User: What surface does this 75-residue minibinder cover on its target, an mRNA-degrading endonuclease from Chloroflexota?

Target sequence: MTECPDRGDLITCYFGDTSGHEQSGYRRALVLSPIVINYPSHLAIVCPTTNQKRGYPFEVDIPEGLKVTGVILVNQLRTVDWSSRNVEIIDHLPKYELSKVQSLIAKLIF

Starting binder: MSKEEVVKIVKRWAKMIKEKGFSEELKEELKKYGARVLKIDENFSIYGVKLGDYVILLIVSKDDPAVINKPDELN

This is the structural model for those sequences.
């Protein structure tokens, strides 16, 4: 049974068949939307992560000691169907890094 | 704008969401305070509003509900 993800969770999720090969398969992502949105909608807003740090402005470092490594790609927000995509919650991003992510989302808006 | 004023505004918006969802009245409030929107896809948008030194994020689903996502110090 897939557990409903909440804001700040680090998950694995299946990204379906796409023309972008680097995005297909089971990938890791940060959940941005809170459970109060995610549970009734069956959707979640996520930022994918990558181990290929490139130094771009919208990358947030994932701190040492978590089950996910690399950087969060804040400008690559997307929606996933967590209820049908075999989502697994594997860790949780500390509040400091989550606040950095939220600040960068604000910059995408303003 | 003071922290106390921000808290009052955010509480009013939360009450409006609870009573009426993402209503036209709430949309007009957000426009009044200079809200901007980031459309993610057909399912979600994020509204951002600057209130004093705070940035308030509202995540709005296609099918309602709307949720205020705000700094922890305002909870």
């Amino acid at each position: 049974m897939t557990e409903c993800p909440d804001r700040g969770d680090l998950i694995t999720c299946y990204f379906g068949d796409t023309s972008g090969h680097e995005q297909s398969g089971y990938r890791r992502a940060l959940v941005l939307s809170p459970i109060v949105i995610n549970y009734p909608s069956h959707l979640a807003i996520v930022c994918p992560t990558t181990n290929q740090k490139r130094g771009y402005p919208f990358e947030v470092d994932i701190p040492e000691g978590l089950k996910v490594t690399g950087v969060i790609l804040v400008n690559q927000l997307r929606t996933v169907d967590w209820s049908s995509r075999n989502v697994e919650i594997i860790d949780h991003l500390p509040k400091y890094e989550l606040s950095k992510v939220q600040s960068l989302i604000a910059k995408l808006i303003f | 704008m003071s922290k106390e004023e921000v808290v009052k505004i955010v509480k009013r918006w939360a009450k409006m969401i609870k009573e009426k969802g993402f209503s036209e009245e709430l949309k007009e409030e957000l426009k009044k305070y200079g809200a901007r929107v980031l459309k993610i896809d057909e399912n979600f948008s994020i509204y951002g509003v600057k209130l004093g030194d705070y940035v308030i994020l509202l995540i709005v689903s296609k099918d309602d509900p709307a949720v205020i996502n705000k700094p922890d110090e305002l909870n």

Reply: It covers a largely hydrophobic surface, mostly using its strands. Binder F44 sits among target I37, L43, I45 and T79, while binder R36, L38, I46, K50, V55 and L57 lie over the target's C-terminal stretch, from I105 to F110. Binder D41 and N69 hydrogen bond to target T79 and R7, respectively. Every structure and outcome discussed here is computed rather than measured.

User: What happens when the binder takes R36L and F44W together?

Reply: The pair is predicted to be strongly deleterious. R36, in the first strand, originally rests against target I109 and F110, and F44, in the second, occupies the patch around target I45. The candidate has no reliable docked arrangement, so its contacts cannot be read and neither mutation can be singled out. The starting binder stays.

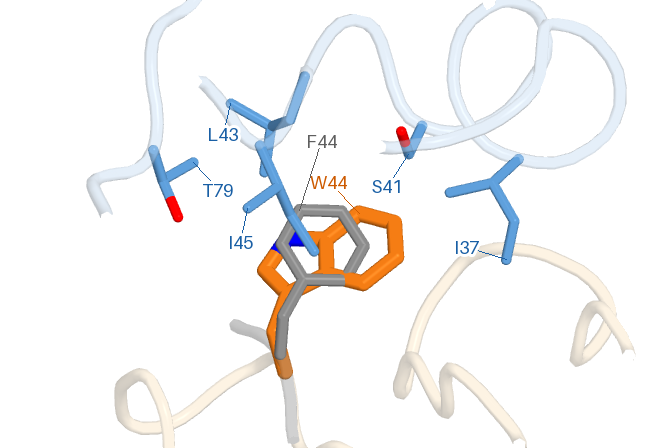
F44W, overlaid on the earlier design's pose near target I37, L43, I45 and T79, with the old side chain gray, the new one orange and target residues blue. Throughout, dashed lines are the polar contacts of just the one model drawn; some don't hold up in repeat predictions, and the text doesn't count them.

User: How about N43Y, in the loop before the second strand?

Reply: This mutation is predicted to be strongly deleterious and is dropped. Tyrosine touches target L43 just as asparagine does, and binder V67 loses target V36. That hardly explains so large an effect, though the loop may need asparagine's small size or its ease in forming turns.

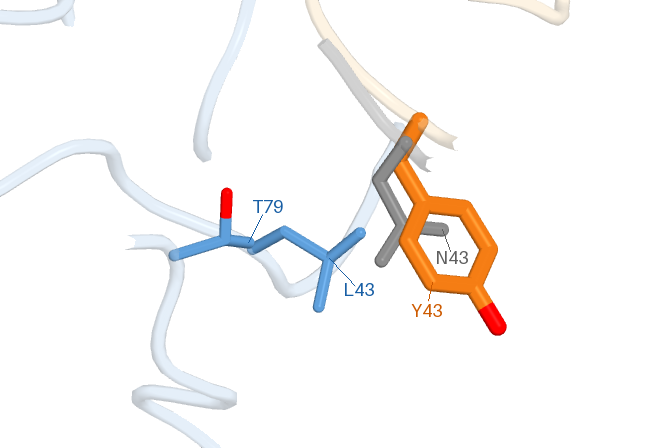
N43Y beside target L43 and T79.

User: And D63K with N69W?

Reply: Together they are predicted to be beneficial. Loop position 63 has no lasting target contact with either side chain. In the fourth strand, tryptophan gives up asparagine's hydrogen bond to target R7 but lies against R7, L32, L98, Q102 and I105, and adds a backbone hydrogen bond to Q102. Binder V55 and L57 also engage target Q102. Covering that partly hydrophobic patch plausibly helps, although the charge reversal at 63 may contribute. Both mutations enter the best design so far.

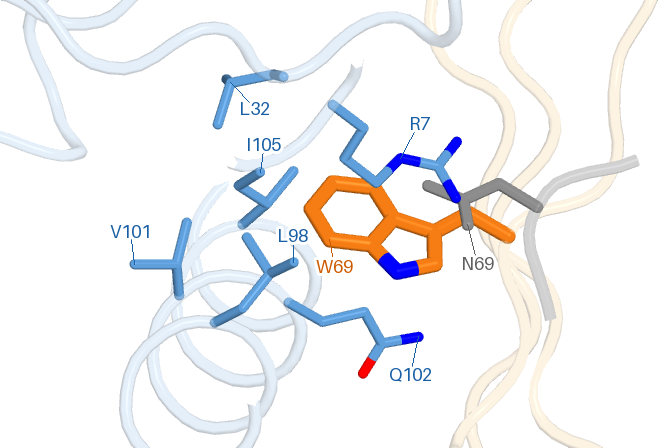
N69W among target R7, L32, L98, Q102 and I105.

User: What do V67S and W69Q do to that design?

Reply: The prediction is strongly deleterious, so neither is kept. Valine at 67, also in the fourth strand, touches target P34 and I37, whereas serine reaches only I37. Glutamine at 69 hydrogen bonds to target R7 and touches P34, but abandons L32, L98, Q102 and I105. Making both positions polar probably sacrifices hydrophobic burial, with each one's share unknown.

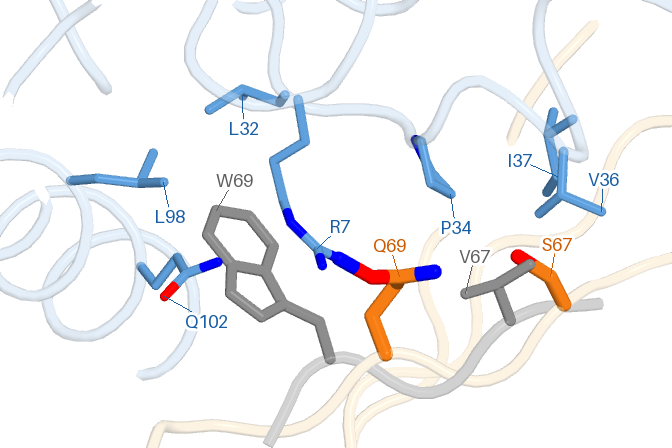
W69Q and V67S near target R7, L32, P34, I37, L98 and Q102.

User: Does I46L, in the second strand, make a difference?

Reply: It is predicted to be neutral. Isoleucine nestles against target I105 and I109, while leucine only grazes those and L77. A similarly sized hydrophobic residue seems adequate despite the looser fit. The best design so far keeps I46.

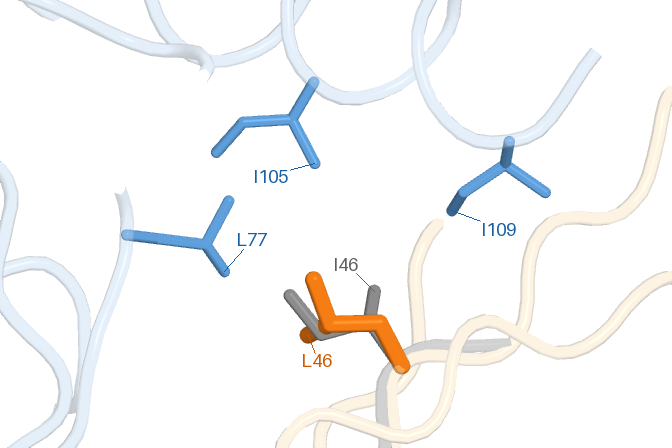
I46L near target L77, I105 and I109.

User: What about L38D, in the first strand?

Reply: L38D is predicted to be strongly deleterious. Leucine lies against target L108 and I109, and with aspartate no dependable complex emerges. The likely cause is the cost of burying a charge against nonpolar side chains. L38 stays.

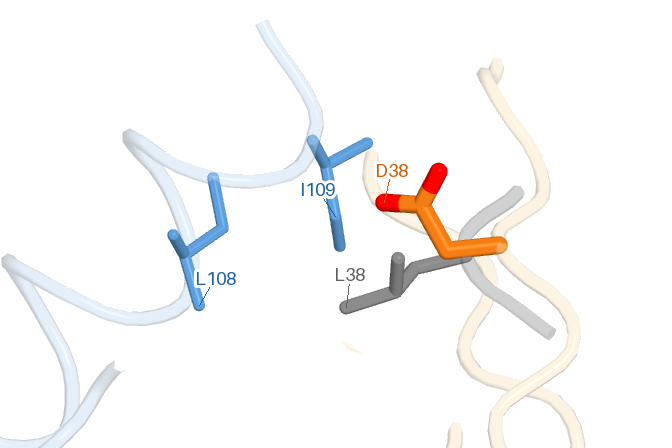
L38D, overlaid on the earlier design's pose, by target L108 and I109.

User: How does I46M fare?

Reply: It comes out neutral in the prediction and is not adopted. Methionine keeps isoleucine's contact with target I109 but not the one with I105. Together with the leucine candidate, this suggests that position 46 accepts several hydrophobic shapes.

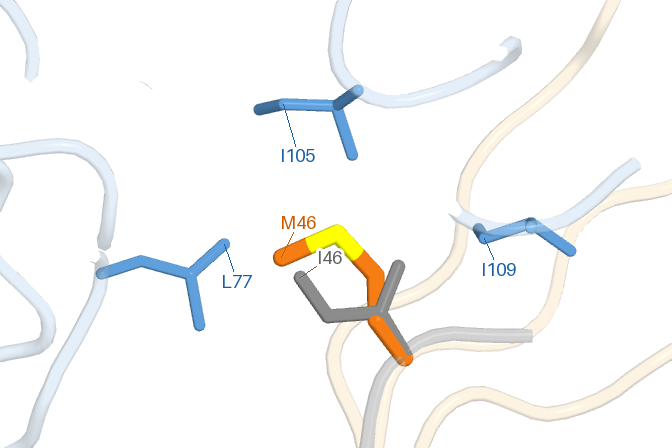
I46M near target L77, I105 and I109.

User: And W69L?

Reply: That mutation is predicted to be neutral. Leucine retains the contact with target R7 and the backbone hydrogen bond to Q102, while losing tryptophan's side-chain contacts with L32, L98, Q102 and I105. The ring's broad reach therefore seems dispensable. What these two residues share, unlike asparagine and glutamine here, is hydrophobic character and that backbone bond, which may matter more. W69 remains.

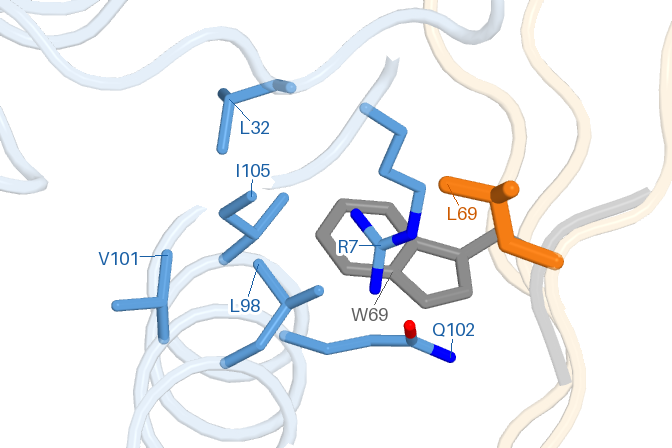
W69L among target R7, L32, L98, Q102 and I105.

User: What does K70S do, in the loop just after it?

Reply: K70S is predicted to be beneficial and joins the best design so far. Lysine and serine both merely brush target Q102, and binder I59 loses its contact with target S33, so the contacts do not account for the gain.

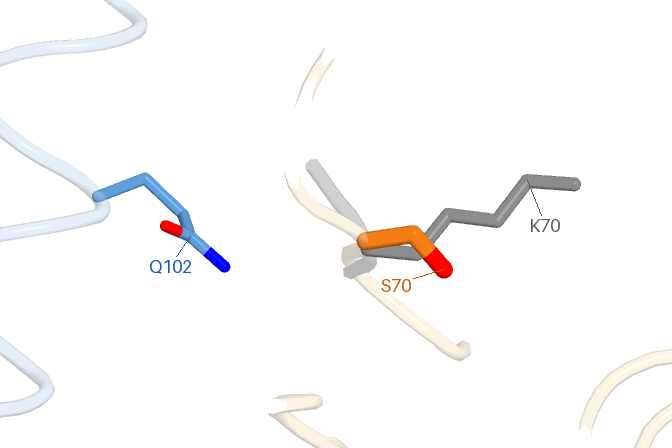
K70S beside target Q102.

User: How about P65L, in the fourth strand?

Reply: The predicted effect is beneficial. Proline only skims target I37, whereas leucine settles against target P40. Binder F44, I59 and V67 gain target A44, S33 and V36, respectively, though binder V55 and L57 lose hold of target Q102 and I59 leaves target I37. Leucine probably helps by reaching more nonpolar surface, and it may suit a strand better than proline. It is carried forward.

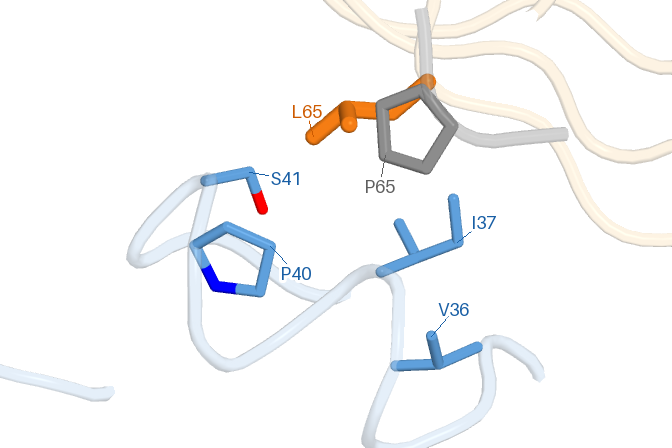
P65L near target V36, I37, P40 and S41.

User: What happens with G48Q, in the second strand?

Reply: It is predicted to be strongly deleterious. Glycine sits just within reach of target I109 and F110. Glutamine presses against F110 and hydrogen bonds to the backbone of target A106, but binder L38 shifts from target L108 and I109 to F110, and binder R36 also loses I109. The added bulk seems to displace neighboring hydrophobic contacts, outweighing the new bond. G48 is retained.

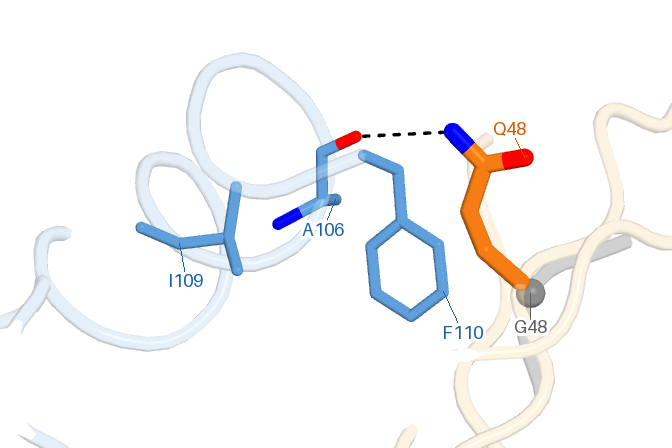
G48Q beside target A106, I109 and F110.

User: And L38K combined with V67I?

Reply: This candidate is predicted to be deleterious and is set aside. Lysine loses leucine's close fit against target L108 and I109, making only glancing contact with L77 and I109. Isoleucine at 67 meets the same target residues as valine: P34, V36 and I37. A charge at 38 is the likelier problem, consistent with L38D, but the mutations are not separated here.

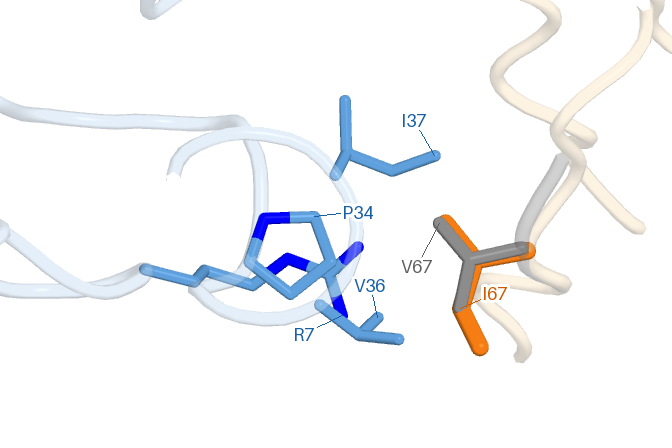
V67I near target P34, V36 and I37.

User: What does F44W do on its own?

Reply: Alone, it is predicted to be deleterious. Tryptophan keeps phenylalanine's contacts with target I37, L43, I45 and T79, and trades A44 for S33. The larger ring may fit less comfortably, although the contacts show no obvious fault. Since the binder has changed in the meantime, this does not settle the role of R36L in the earlier pair. F44 stays.

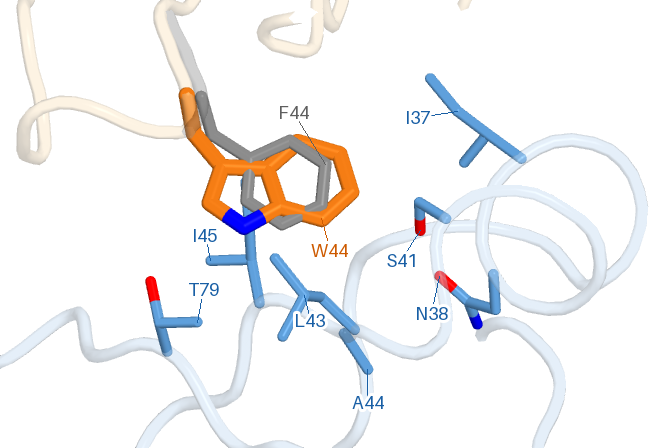
F44W among target S33, I37, L43, A44, I45 and T79.

User: Does K27R, in the second helix, change anything?

Reply: The prediction is neutral, and K27 is kept. Neither side chain holds a contact with the target, and both are positively charged, so little changes chemically.

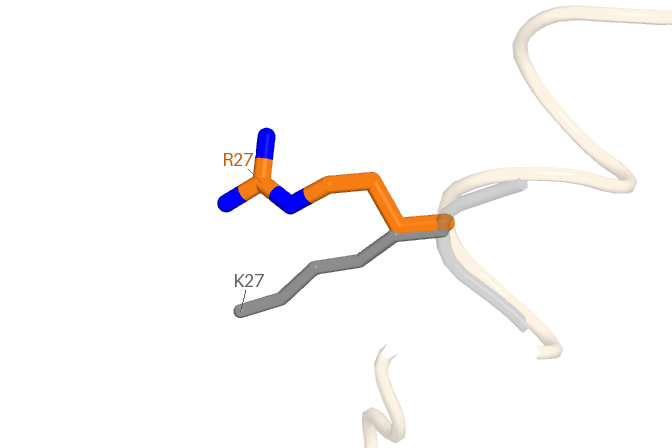
K27R, with no target residue close enough to be drawn.

User: What about L58I, in the third strand?

Reply: This swap is predicted to be neutral as well. Binder L57 and I59 touch the target, but the position between them makes no persistent contact as either leucine or isoleucine, as expected where strand side chains alternate faces. L58 remains.

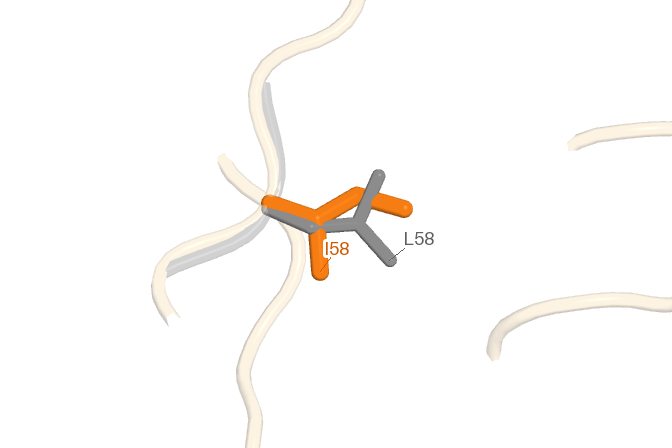
L58I, with no target residue near enough to show.

User: And F44Y together with V49T?

Reply: The combination is predicted to be strongly deleterious and is not kept. Tyrosine preserves phenylalanine's contacts with target I37, L43, I45 and T79, loses A44, and hydrogen bonds to target S41 and the backbone of L43. Position 49, also in the second strand, only brushes target F110 as either valine or threonine. Burying a hydroxyl at 44 may cost more than its bonds return, or threonine may unsettle the binder's own fold. This pair cannot distinguish those possibilities.

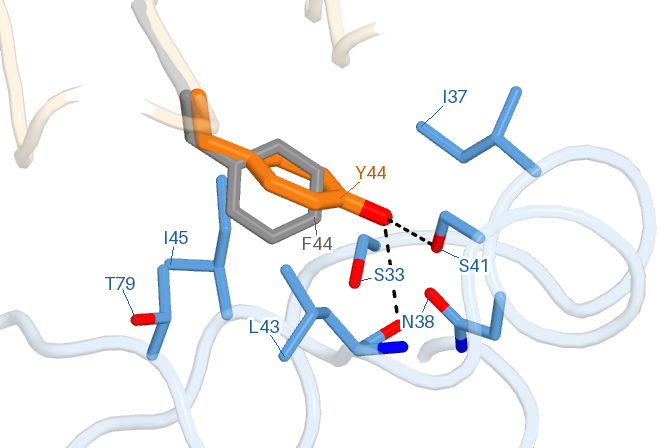
F44Y among target I37, S41, L43, I45 and T79.

User: Which design is best overall?

Reply: The one carrying D63K, P65L, N69W and K70S. It is predicted to be a large improvement on the start, with a confidently modelled interface.

Its sequence: MSKEEVVKIVKRWAKMIKEKGFSEELKEELKKYGARVLKIDENFSIYGVKLGDYVILLIVSKKDLAVIWSPDELN

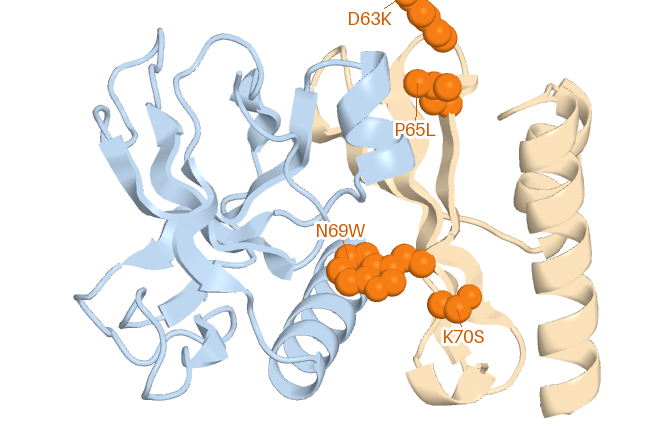
The whole final complex, with the target pale blue, the binder pale orange and side chains that differ from the start as orange spheres.

User: So what does this target want from a binder?

Reply: The predictions favor hydrophobic side chains of the right size across the binder's strands. Against the target's C-terminal stretch, they favor leucine at binder 38, isoleucine, leucine or methionine at 46, and glycine at 48, apparently to leave room. In the patch formed by target I37, L43, A44, I45 and T79, phenylalanine is the preferred residue at binder 44, with asparagine beside it at 43.

Along the fourth strand, they favor leucine at 65 against target P40, valine at 67 against target P34, V36 and I37, and tryptophan or leucine at 69 with a backbone hydrogen bond to target Q102. Serine is preferred over lysine at 70 and also forms a backbone hydrogen bond to Q102 in the final model. Binder I40, D41, K50, V55 and L57 contribute interface contacts too, but no candidate tests them.

The predictions argue against a charge at 38, tyrosine at 43, tryptophan at 44, glutamine at 48, and making 67 and 69 polar together. New side-chain hydrogen bonds at 44, 48 and 69 all appear in candidates predicted to be deleterious, so on this surface they seem a poor trade for a good hydrophobic fit.